# Designing a minibinder for molybdenum cofactor guanylyltransferase

The target is molybdenum cofactor guanylyltransferase from Gammaproteobacteria.

Target sequence: MDSIIGVVLAGGESSRMGLDKAELPHPLNEKQTLLDHAMEILINCGCRKVVISGEKWDGIADQFNDKGPLAGIFSVSDAIAEEYFLFVPVDMPLLDPYLLQELVSAAEIGESVYFEETRLPALIRVNDQVKSYLSRVLSFDAEDRSMFTFYQAIGALPIACSQPEKLVNVNTPEDFQHLQVQQPLELDH

Starting binder: MDFDLSDLDLDRDYTPEQKKIVEKIKELSEKYQRYPAGSAQSQRAFSRYRLMYLNFRYDLEQQ

Here is the predicted structure of the unmutated complex.
């Protein structure tokens, strides 16, 4: 496998709660933020470089305003001359390097792979054909920009996650609190 | 695990921007060592210098 670039998807409309999710404390390790956690699991999965998709934290900003996750995928892949990108949402606090390795291992059978349960995280091969697709759907208002249509267009392989309960999102303070009750924190010391 | 930062000390002709990155990596590594183990400050410094080192090494290898 060529070099894999890890990408934390930290931009977009997740701030509707009045909070930037990336800076929230991790529910099971309050010494780290959600952003720290996402970056660490990409490092520990073996990515050769890790970047942030978003306007903050020295990230790579979207070239197309309000066009969803495809804009982040395009803008990062346009900025970095590699083909393989492992995209991780910042709001999945239970994601770990072993689950990411399931995507990496499956990509040896197919070129792009995603968890069917959630559409993200995903390992995406962004070649010239994929870049052309992204450029087209991002340039015109009448295009379908869903992840599902994108995956169908590029022939991405859905796989089942071995631990789908770990693909939970945190979207509200209530979600955050429920997660802490269900997954007792390993004590720091 | 700690990264071995000794290869940042090689006699290299770094650009001014590269020198700033190296200095920041070393600053964060020293903060990590000075903060109490397991503290939030220690964990954040550890995470950040590891990220900066990883990306710096990758960028050097591409030149």
């Amino acid at each position: 496998m060529d070099s894999i670039i890890g990408v934390v998807l930290a931009g977009g409309e997740s701030s509707r709660m009045g909070l930037d999710k990336a800076e929230l404390p991790h529910p099971l390790n309050e010494k780290q933020t959600l952003l720290d956690h996402a970056m660490e699991i990409l490092i520990n999965c073996g990515c050769r470089k890790v970047v942030i998709s978003g306007e903050k934290w020295d990230g790579i900003a979207d070239q197309f305003n309000d066009k969803g996750p495809l804009a982040g995928i395009f803008s990062v892949s346009d900025a970095i001359a590699e083909e393989y990108f492992l995209f991780v949402p910042v709001d999945m606090p239970l994601l770990d390097p072993y689950l990411l390795q399931e995507l990496v291992s499956a990509a040896e059978i197919g070129e792009s792979v995603y968890f069917e349960e959630t559409r993200l995280p995903a390992l995406i091969r962004v070649n010239d054909q994929v870049k052309s697709y992204l450029s087209r759907v991002l340039s015109f208002d009448a295009e379908d920009r869903s992840m599902f249509t994108f995956y169908q267009a590029i022939g991405a392989l859905p796989i089942a996650c071995s631990q789908p309960e770990k693909l939970v999102n945190v979207n509200t303070p209530e979600d955050f609190q429920h997660l802490q009750v269900q997954q007792p924190l390993e004590l720091d010391h | 695990m700690d990264f071995d930062l000794s290869d940042l000390d090689l006699d290299r002709d770094y650009t001014p921007e590269q020198k700033k990155i190296v200095e920041k990596i070393k600053e964060l590594s020293e903060k990590y060592q000075r903060y109490p183990a397991g503290s939030a400050q220690s964990q954040r410094a550890f995470s950040r210098y590891r990220l900066m080192y990883l990306n710096f090494r990758y960028d050097l290898e591409q030149q």

All structures here, and the effects of every sequence change, are computed rather than measured.

1. When N55D is modeled, the complex is strongly destabilized. Asn55, on the binder's second helix, rests against target Lys49 and hydrogen-bonds to the backbone of Val50, both in a strand. The variant has no reliable pose to inspect, but aspartate lacks asparagine's amide NH₂, so the loss of a hydrogen-bond donor may be responsible.

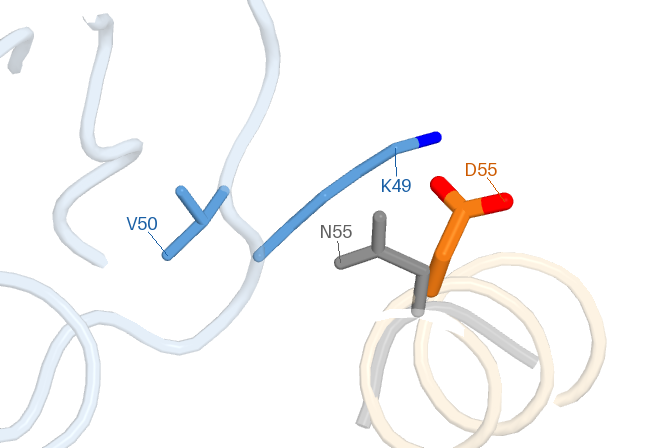
N55D overlaid on the parent's pose near target Lys49 and Val50, with the old side chain gray, the new one orange and target residues blue. These views use one predicted model apiece and draw its polar contacts as dashes; the description keeps to bonds found in a majority of the models.

2. Variant N55W has far lower predicted affinity than the parent. Again, no dependable pose emerges. Tryptophan is much bulkier than asparagine, and its ring NH sits in a different place. Together, the two substitutions suggest that this spot needs a compact, neutral side chain that can pair with the target's backbone.

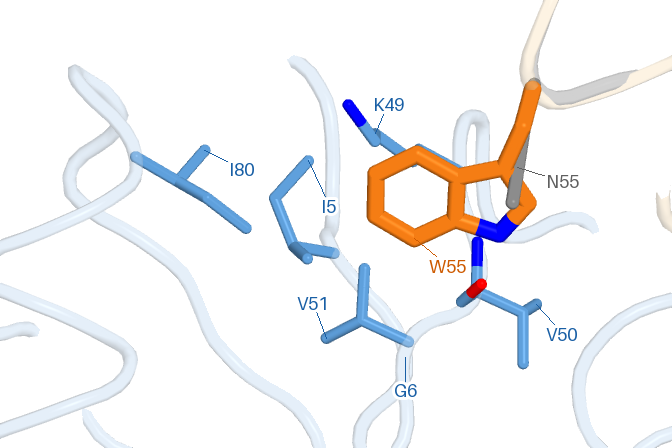
N55W overlaid on the parent's pose among target Ile5, Lys49, Val50, Val51 and Ile80.

3. The binder carrying R48F and L51V, both in helix 2, is predicted to outperform the parent. Binder Arg48 has no consistent partner, whereas Phe48 packs against target Met39 and Trp57, a hydrophobic surface suited to an aromatic ring. Val51 keeps leucine's contacts with target Met39, Ile43 and Val50. Nearby, binder Arg44 gains salt bridges to Glu23 and Asp36 and binder Phe46 meets Glu40, while binder Gln43 loses its hydrogen bond to Asn29. Neither substitution can be credited alone, and both carry forward in the new parent.

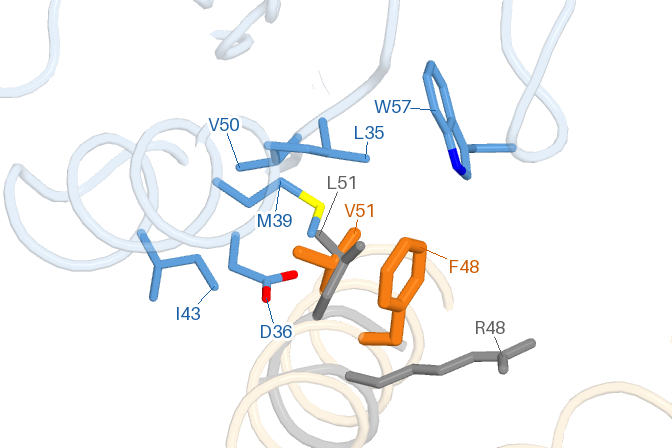
R48F and L51V with target Leu35, Asp36, Met39, Ile43, Val50 and Trp57.

4. Modeling Y58I severely destabilizes the complex. Binder Tyr58, further along helix 2, lies against target Ile5, Arg48, Lys49 and Glu82, and hydrogen-bonds to that glutamate. The isoleucine variant cannot be placed with confidence. Its branched side chain is hydrophobic, but probably cannot replace a broad ring with a polar tip.

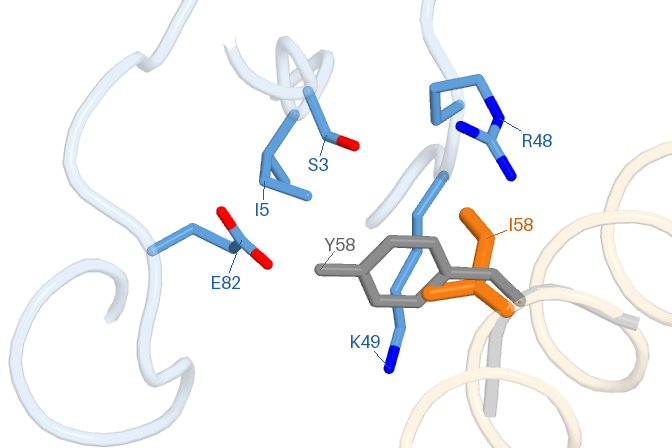
Y58I overlaid on the parent's pose beside target Ser3, Ile5, Arg48, Lys49 and Glu82.

5. For V51I, predicted affinity is similar to the parent's. Isoleucine touches the same target residues as valine: Met39, Ile43 and Val50. A few contacts elsewhere drop out, including binder Ser47's hydrogen bond to Glu40. The hydrophobic patch seems to accept an extra carbon without rewarding it, and Val51 stays.

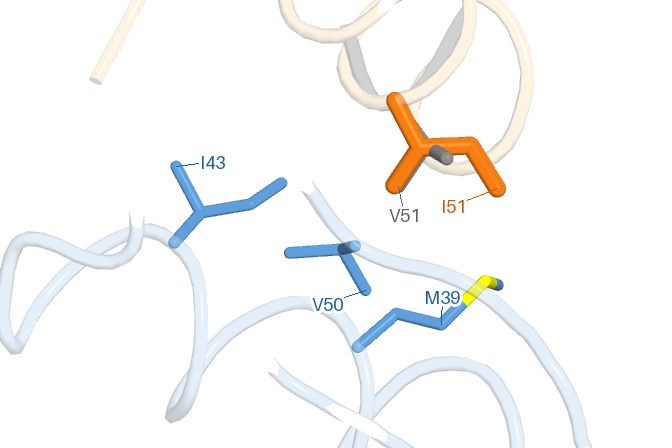
V51I with target Met39, Ile43 and Val50.

6. With S47D, the binder is expected to bind far less well than the parent. Ser47, in helix 2, sits against target Asp36 and hydrogen-bonds to Glu40. Aspartate finds a hydrogen bond to target Gln32 but brings a negative charge close to both acids. Repulsion is the likely problem, and binder Phe48 and Val51 also lose contact with Trp57 and Val50, respectively.

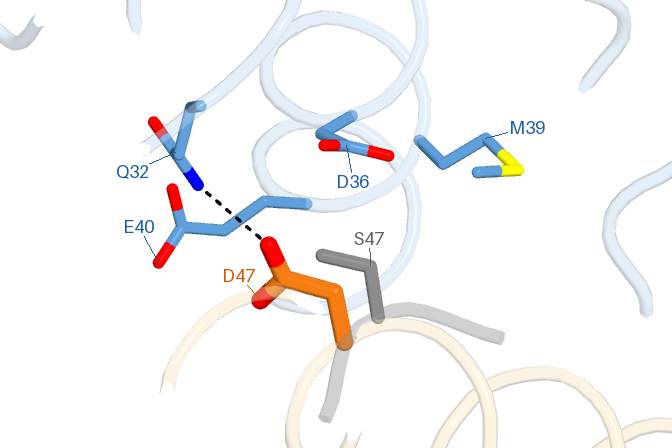
S47D with target Gln32, Asp36, Met39 and Glu40.

7. When Y58N is modeled, the complex is destabilized. Asparagine still touches target Arg48 and Lys49 and adds a hydrogen bond to the arginine, but it no longer reaches Ile5 or Glu82. Its polarity may explain why it fares less poorly than isoleucine, though neither matches tyrosine's combination of reach, flat surface and hydrogen bonding.

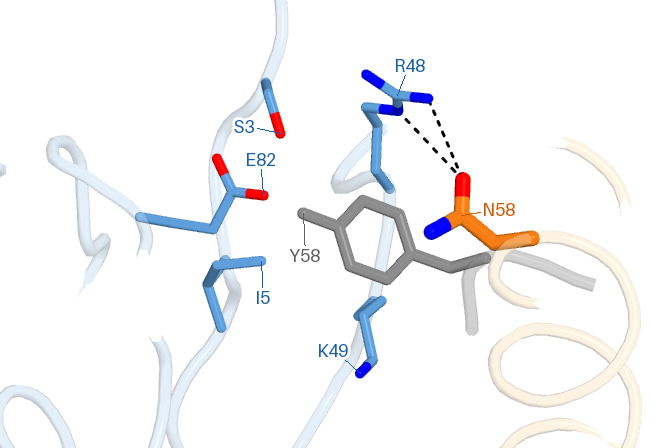
Y58N with target Ser3, Ile5, Arg48, Lys49 and Glu82.

8. Variant G38A shows much lower predicted affinity than the parent. Gly38, in the loop before helix 2, only grazes target Lys31, and alanine has no lasting contact. The binder shifts, and its Arg44 leaves Glu23 and Asp36 for target Pro25 and the Glu30 backbone. Glycine allows backbone angles that other residues disfavor, so it may shape this loop in a way that helps seat the helix.

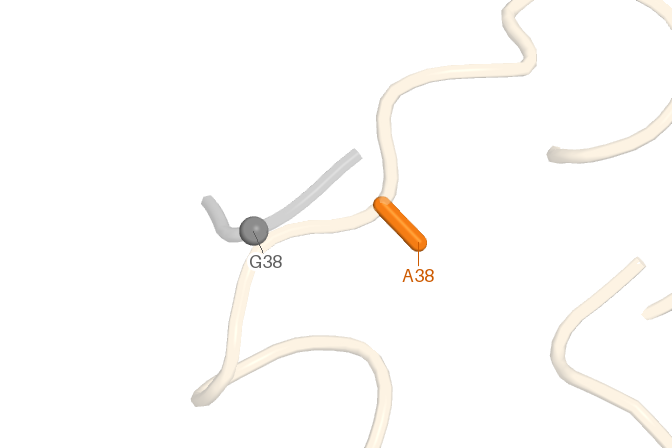
G38A with the parent laid onto the new pose and no target residue close enough to draw.

9. The binder carrying F48P is predicted to underperform the parent. The phenylalanine's packing against target Met39 and Trp57 gives way to glancing contact with Asp36 and Met39, and binder Arg44 loses both salt bridges. This fits a useful role for the ring, although proline also disrupts helical hydrogen bonding and could be costly for that reason.

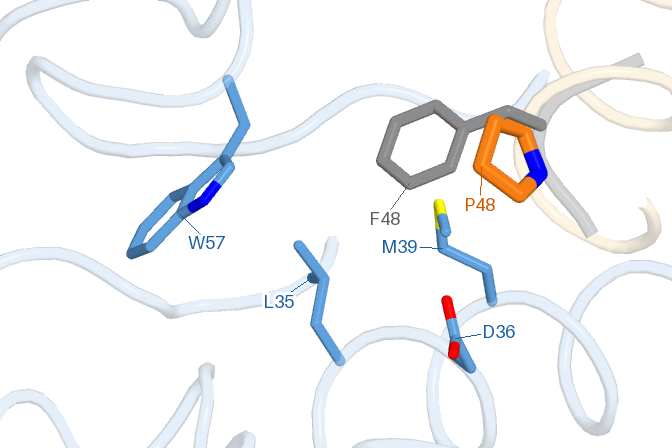
F48P with target Leu35, Asp36, Met39 and Trp57.

10. Modeling M52K stabilizes the complex. Met52, in binder helix 2, has no regular partner, while lysine forms a salt bridge with Asp58 in a target loop. That charge pairing plausibly outweighs the contacts lost elsewhere, from binder Phe46 and Ser47 to Glu40 and from binder Val51 to Ile43. This design becomes the parent.

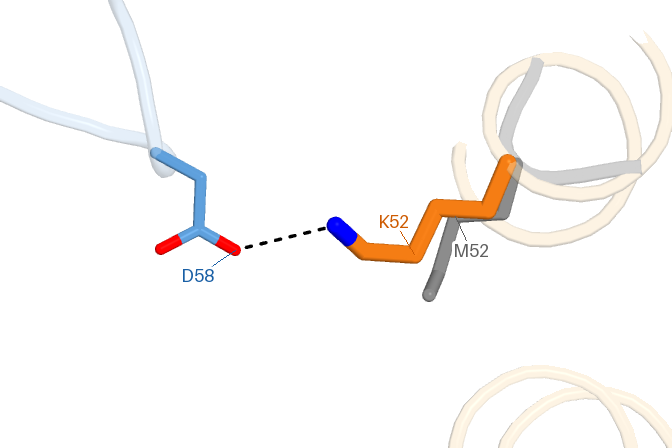
M52K with target Asp58.

11. For Q43E, predicted affinity falls far below the parent's. Binder Gln43, early in helix 2, leans on target Lys31, and glutamate does the same without forming a salt bridge. The contacts do not explain the drop. One possibility is that a negative charge is unwelcome near target Asp36, much as at binder position 47.

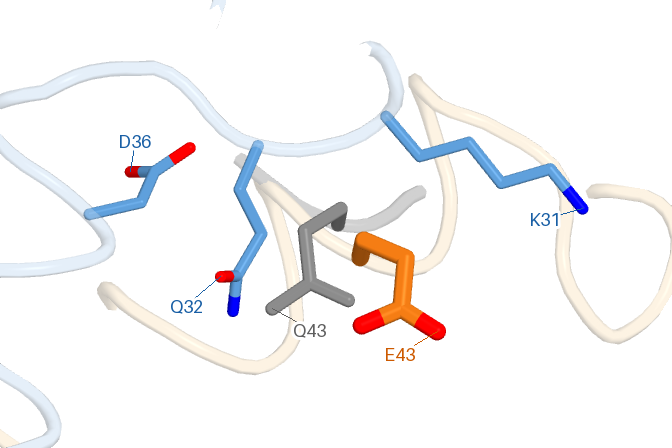
Q43E with target Lys31, Gln32 and Asp36.

12. With S29Y, the binder is expected to bind better than the parent. Position 29 lies in the binder's first helix, where neither serine nor tyrosine makes sustained contact with the target. Any benefit is presumably indirect, perhaps through the binder's own fold. Tyr29 is carried forward.

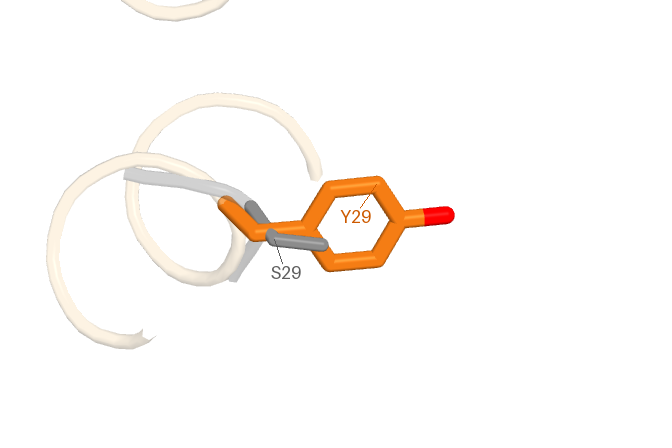
S29Y, with no target residue close enough to draw.

13. When S47V is modeled, the stability of the complex is essentially unaffected. Valine keeps serine's contact with target Asp36 and adds Met39. Binder Val51 regains Ile43, and binder Arg50 trades a hydrogen bond to Asn44 for a salt bridge to Glu40. Given the aspartate result, being small and uncharged seems to matter more here than having a hydroxyl. The parent keeps Ser47.

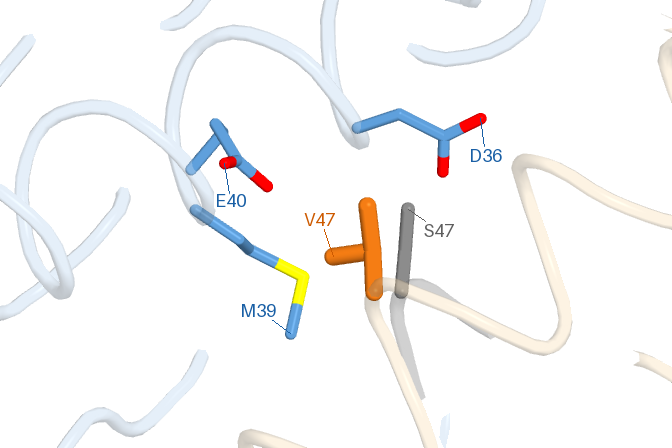
S47V with target Asp36, Met39 and Glu40.

14. The variant combining G38Q and L54V has far lower predicted affinity than the parent. Like glycine, binder Gln38 only brushes target Lys31. In helix 2, Leu54 packs along target Arg48 and Lys49, whereas the shorter valine contacts Ile43 instead. Binder Phe48 also loses Met39 and Trp57, and binder Arg44 loses Glu23. Either substitution could be responsible, though G38A already suggests that the glycine is hard to replace.

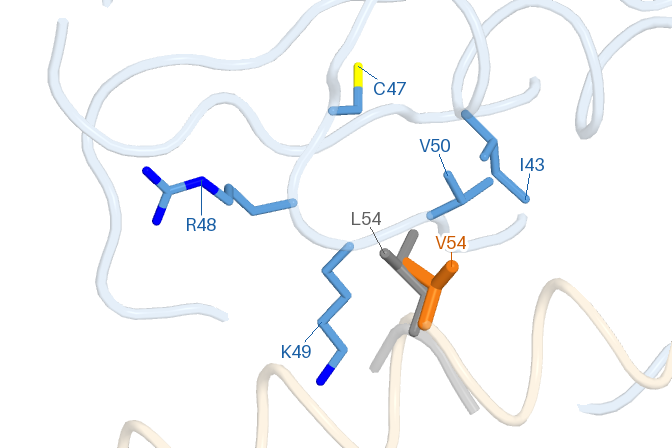
L54V with target Ile43, Cys47, Arg48, Lys49 and Val50.

15. The binder carrying F48N and D59E is predicted to fall far short of the parent. Its Phe48, which in this parent touches target Leu35, Met39 and Trp57, becomes a small polar residue with no stable contact. Late in helix 2, Asp59 forms a salt bridge with target Lys49, but the longer glutamate hardly meets that lysine. Both losses could contribute, and their shares cannot be separated.

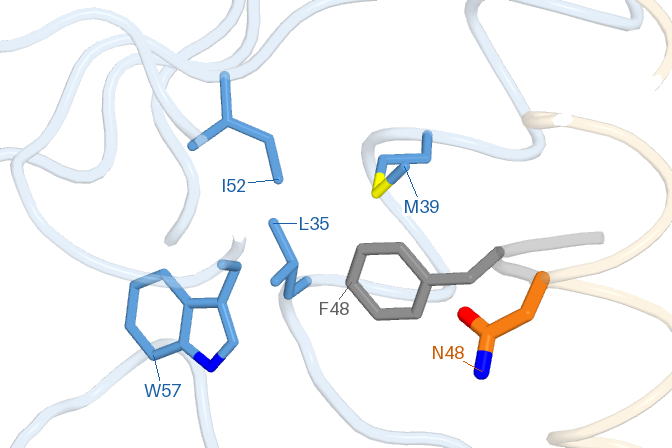
F48N with target Leu35, Met39, Ile52 and Trp57.

16. Modeling L54V with D59E destabilizes the complex. Binder Val54 again swaps target Arg48 and Lys49 for Ile43, and binder Glu59 loses the salt bridge to Lys49, so keeping the charge does not preserve the pairing. The binder's Arg44–Glu23 and Lys52–Asp58 bridges with the target also disappear, while its Phe46 and Ser47 regain Glu40. The decline is milder than in the previous two designs, hinting that G38Q and F48N add costs of their own.

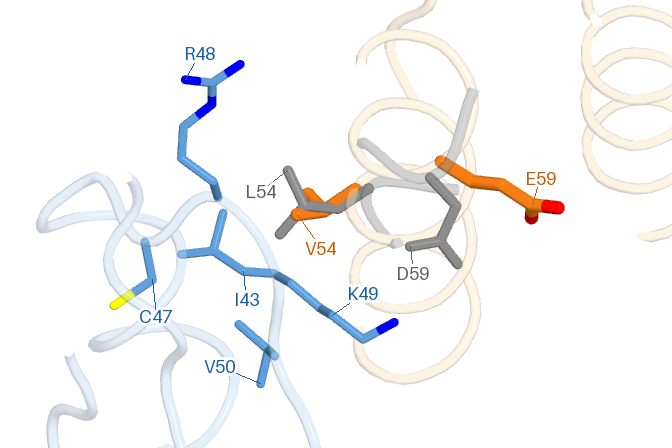
L54V and D59E with target Ile43, Cys47, Arg48, Lys49 and Val50.

The best binder overall is design 12, which carries S29Y, R48F, L51V and M52K. It has a confidently modeled interface and is predicted to bind far better than the starting sequence.

Final binder: MDFDLSDLDLDRDYTPEQKKIVEKIKELYEKYQRYPAGSAQSQRAFSFYRVKYLNFRYDLEQQ

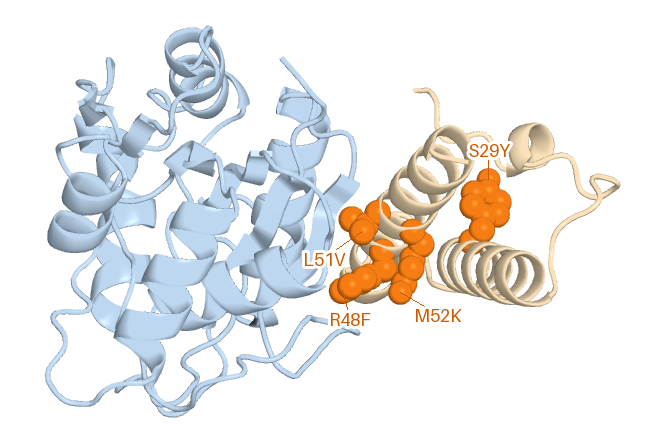
The final complex, with the target pale blue, the binder pale orange and the side chains changed from the start as orange spheres.

For this target, the predictions favor an interface carried by the binder's second helix. At its center, they favor an aromatic residue at binder position 48 against target Leu35, Met39 and Trp57, and valine or isoleucine at 51 against Met39 and Val50. Along the target's strand, they favor binder Asn55 for its hydrogen bond to the Val50 backbone, and binder Tyr58 for spanning Ile5, Arg48, Lys49 and Glu82. Binder Leu54 and Asp59 appear worth keeping, though each is only changed alongside another substitution.

Around that core, the preferred models pair opposite charges: binder Arg44 with target Glu23 and Asp36, binder Lys52 with Asp58, binder Asp59 with Lys49, and binder Glu61 with Arg48. They also favor a small neutral residue at binder position 47, glycine at 38 and, for unclear reasons, tyrosine at 29. They disfavor acids at binder positions 43, 47 and 55, a bulky ring at 55, and giving up the aromatic side chains at 48 and 58.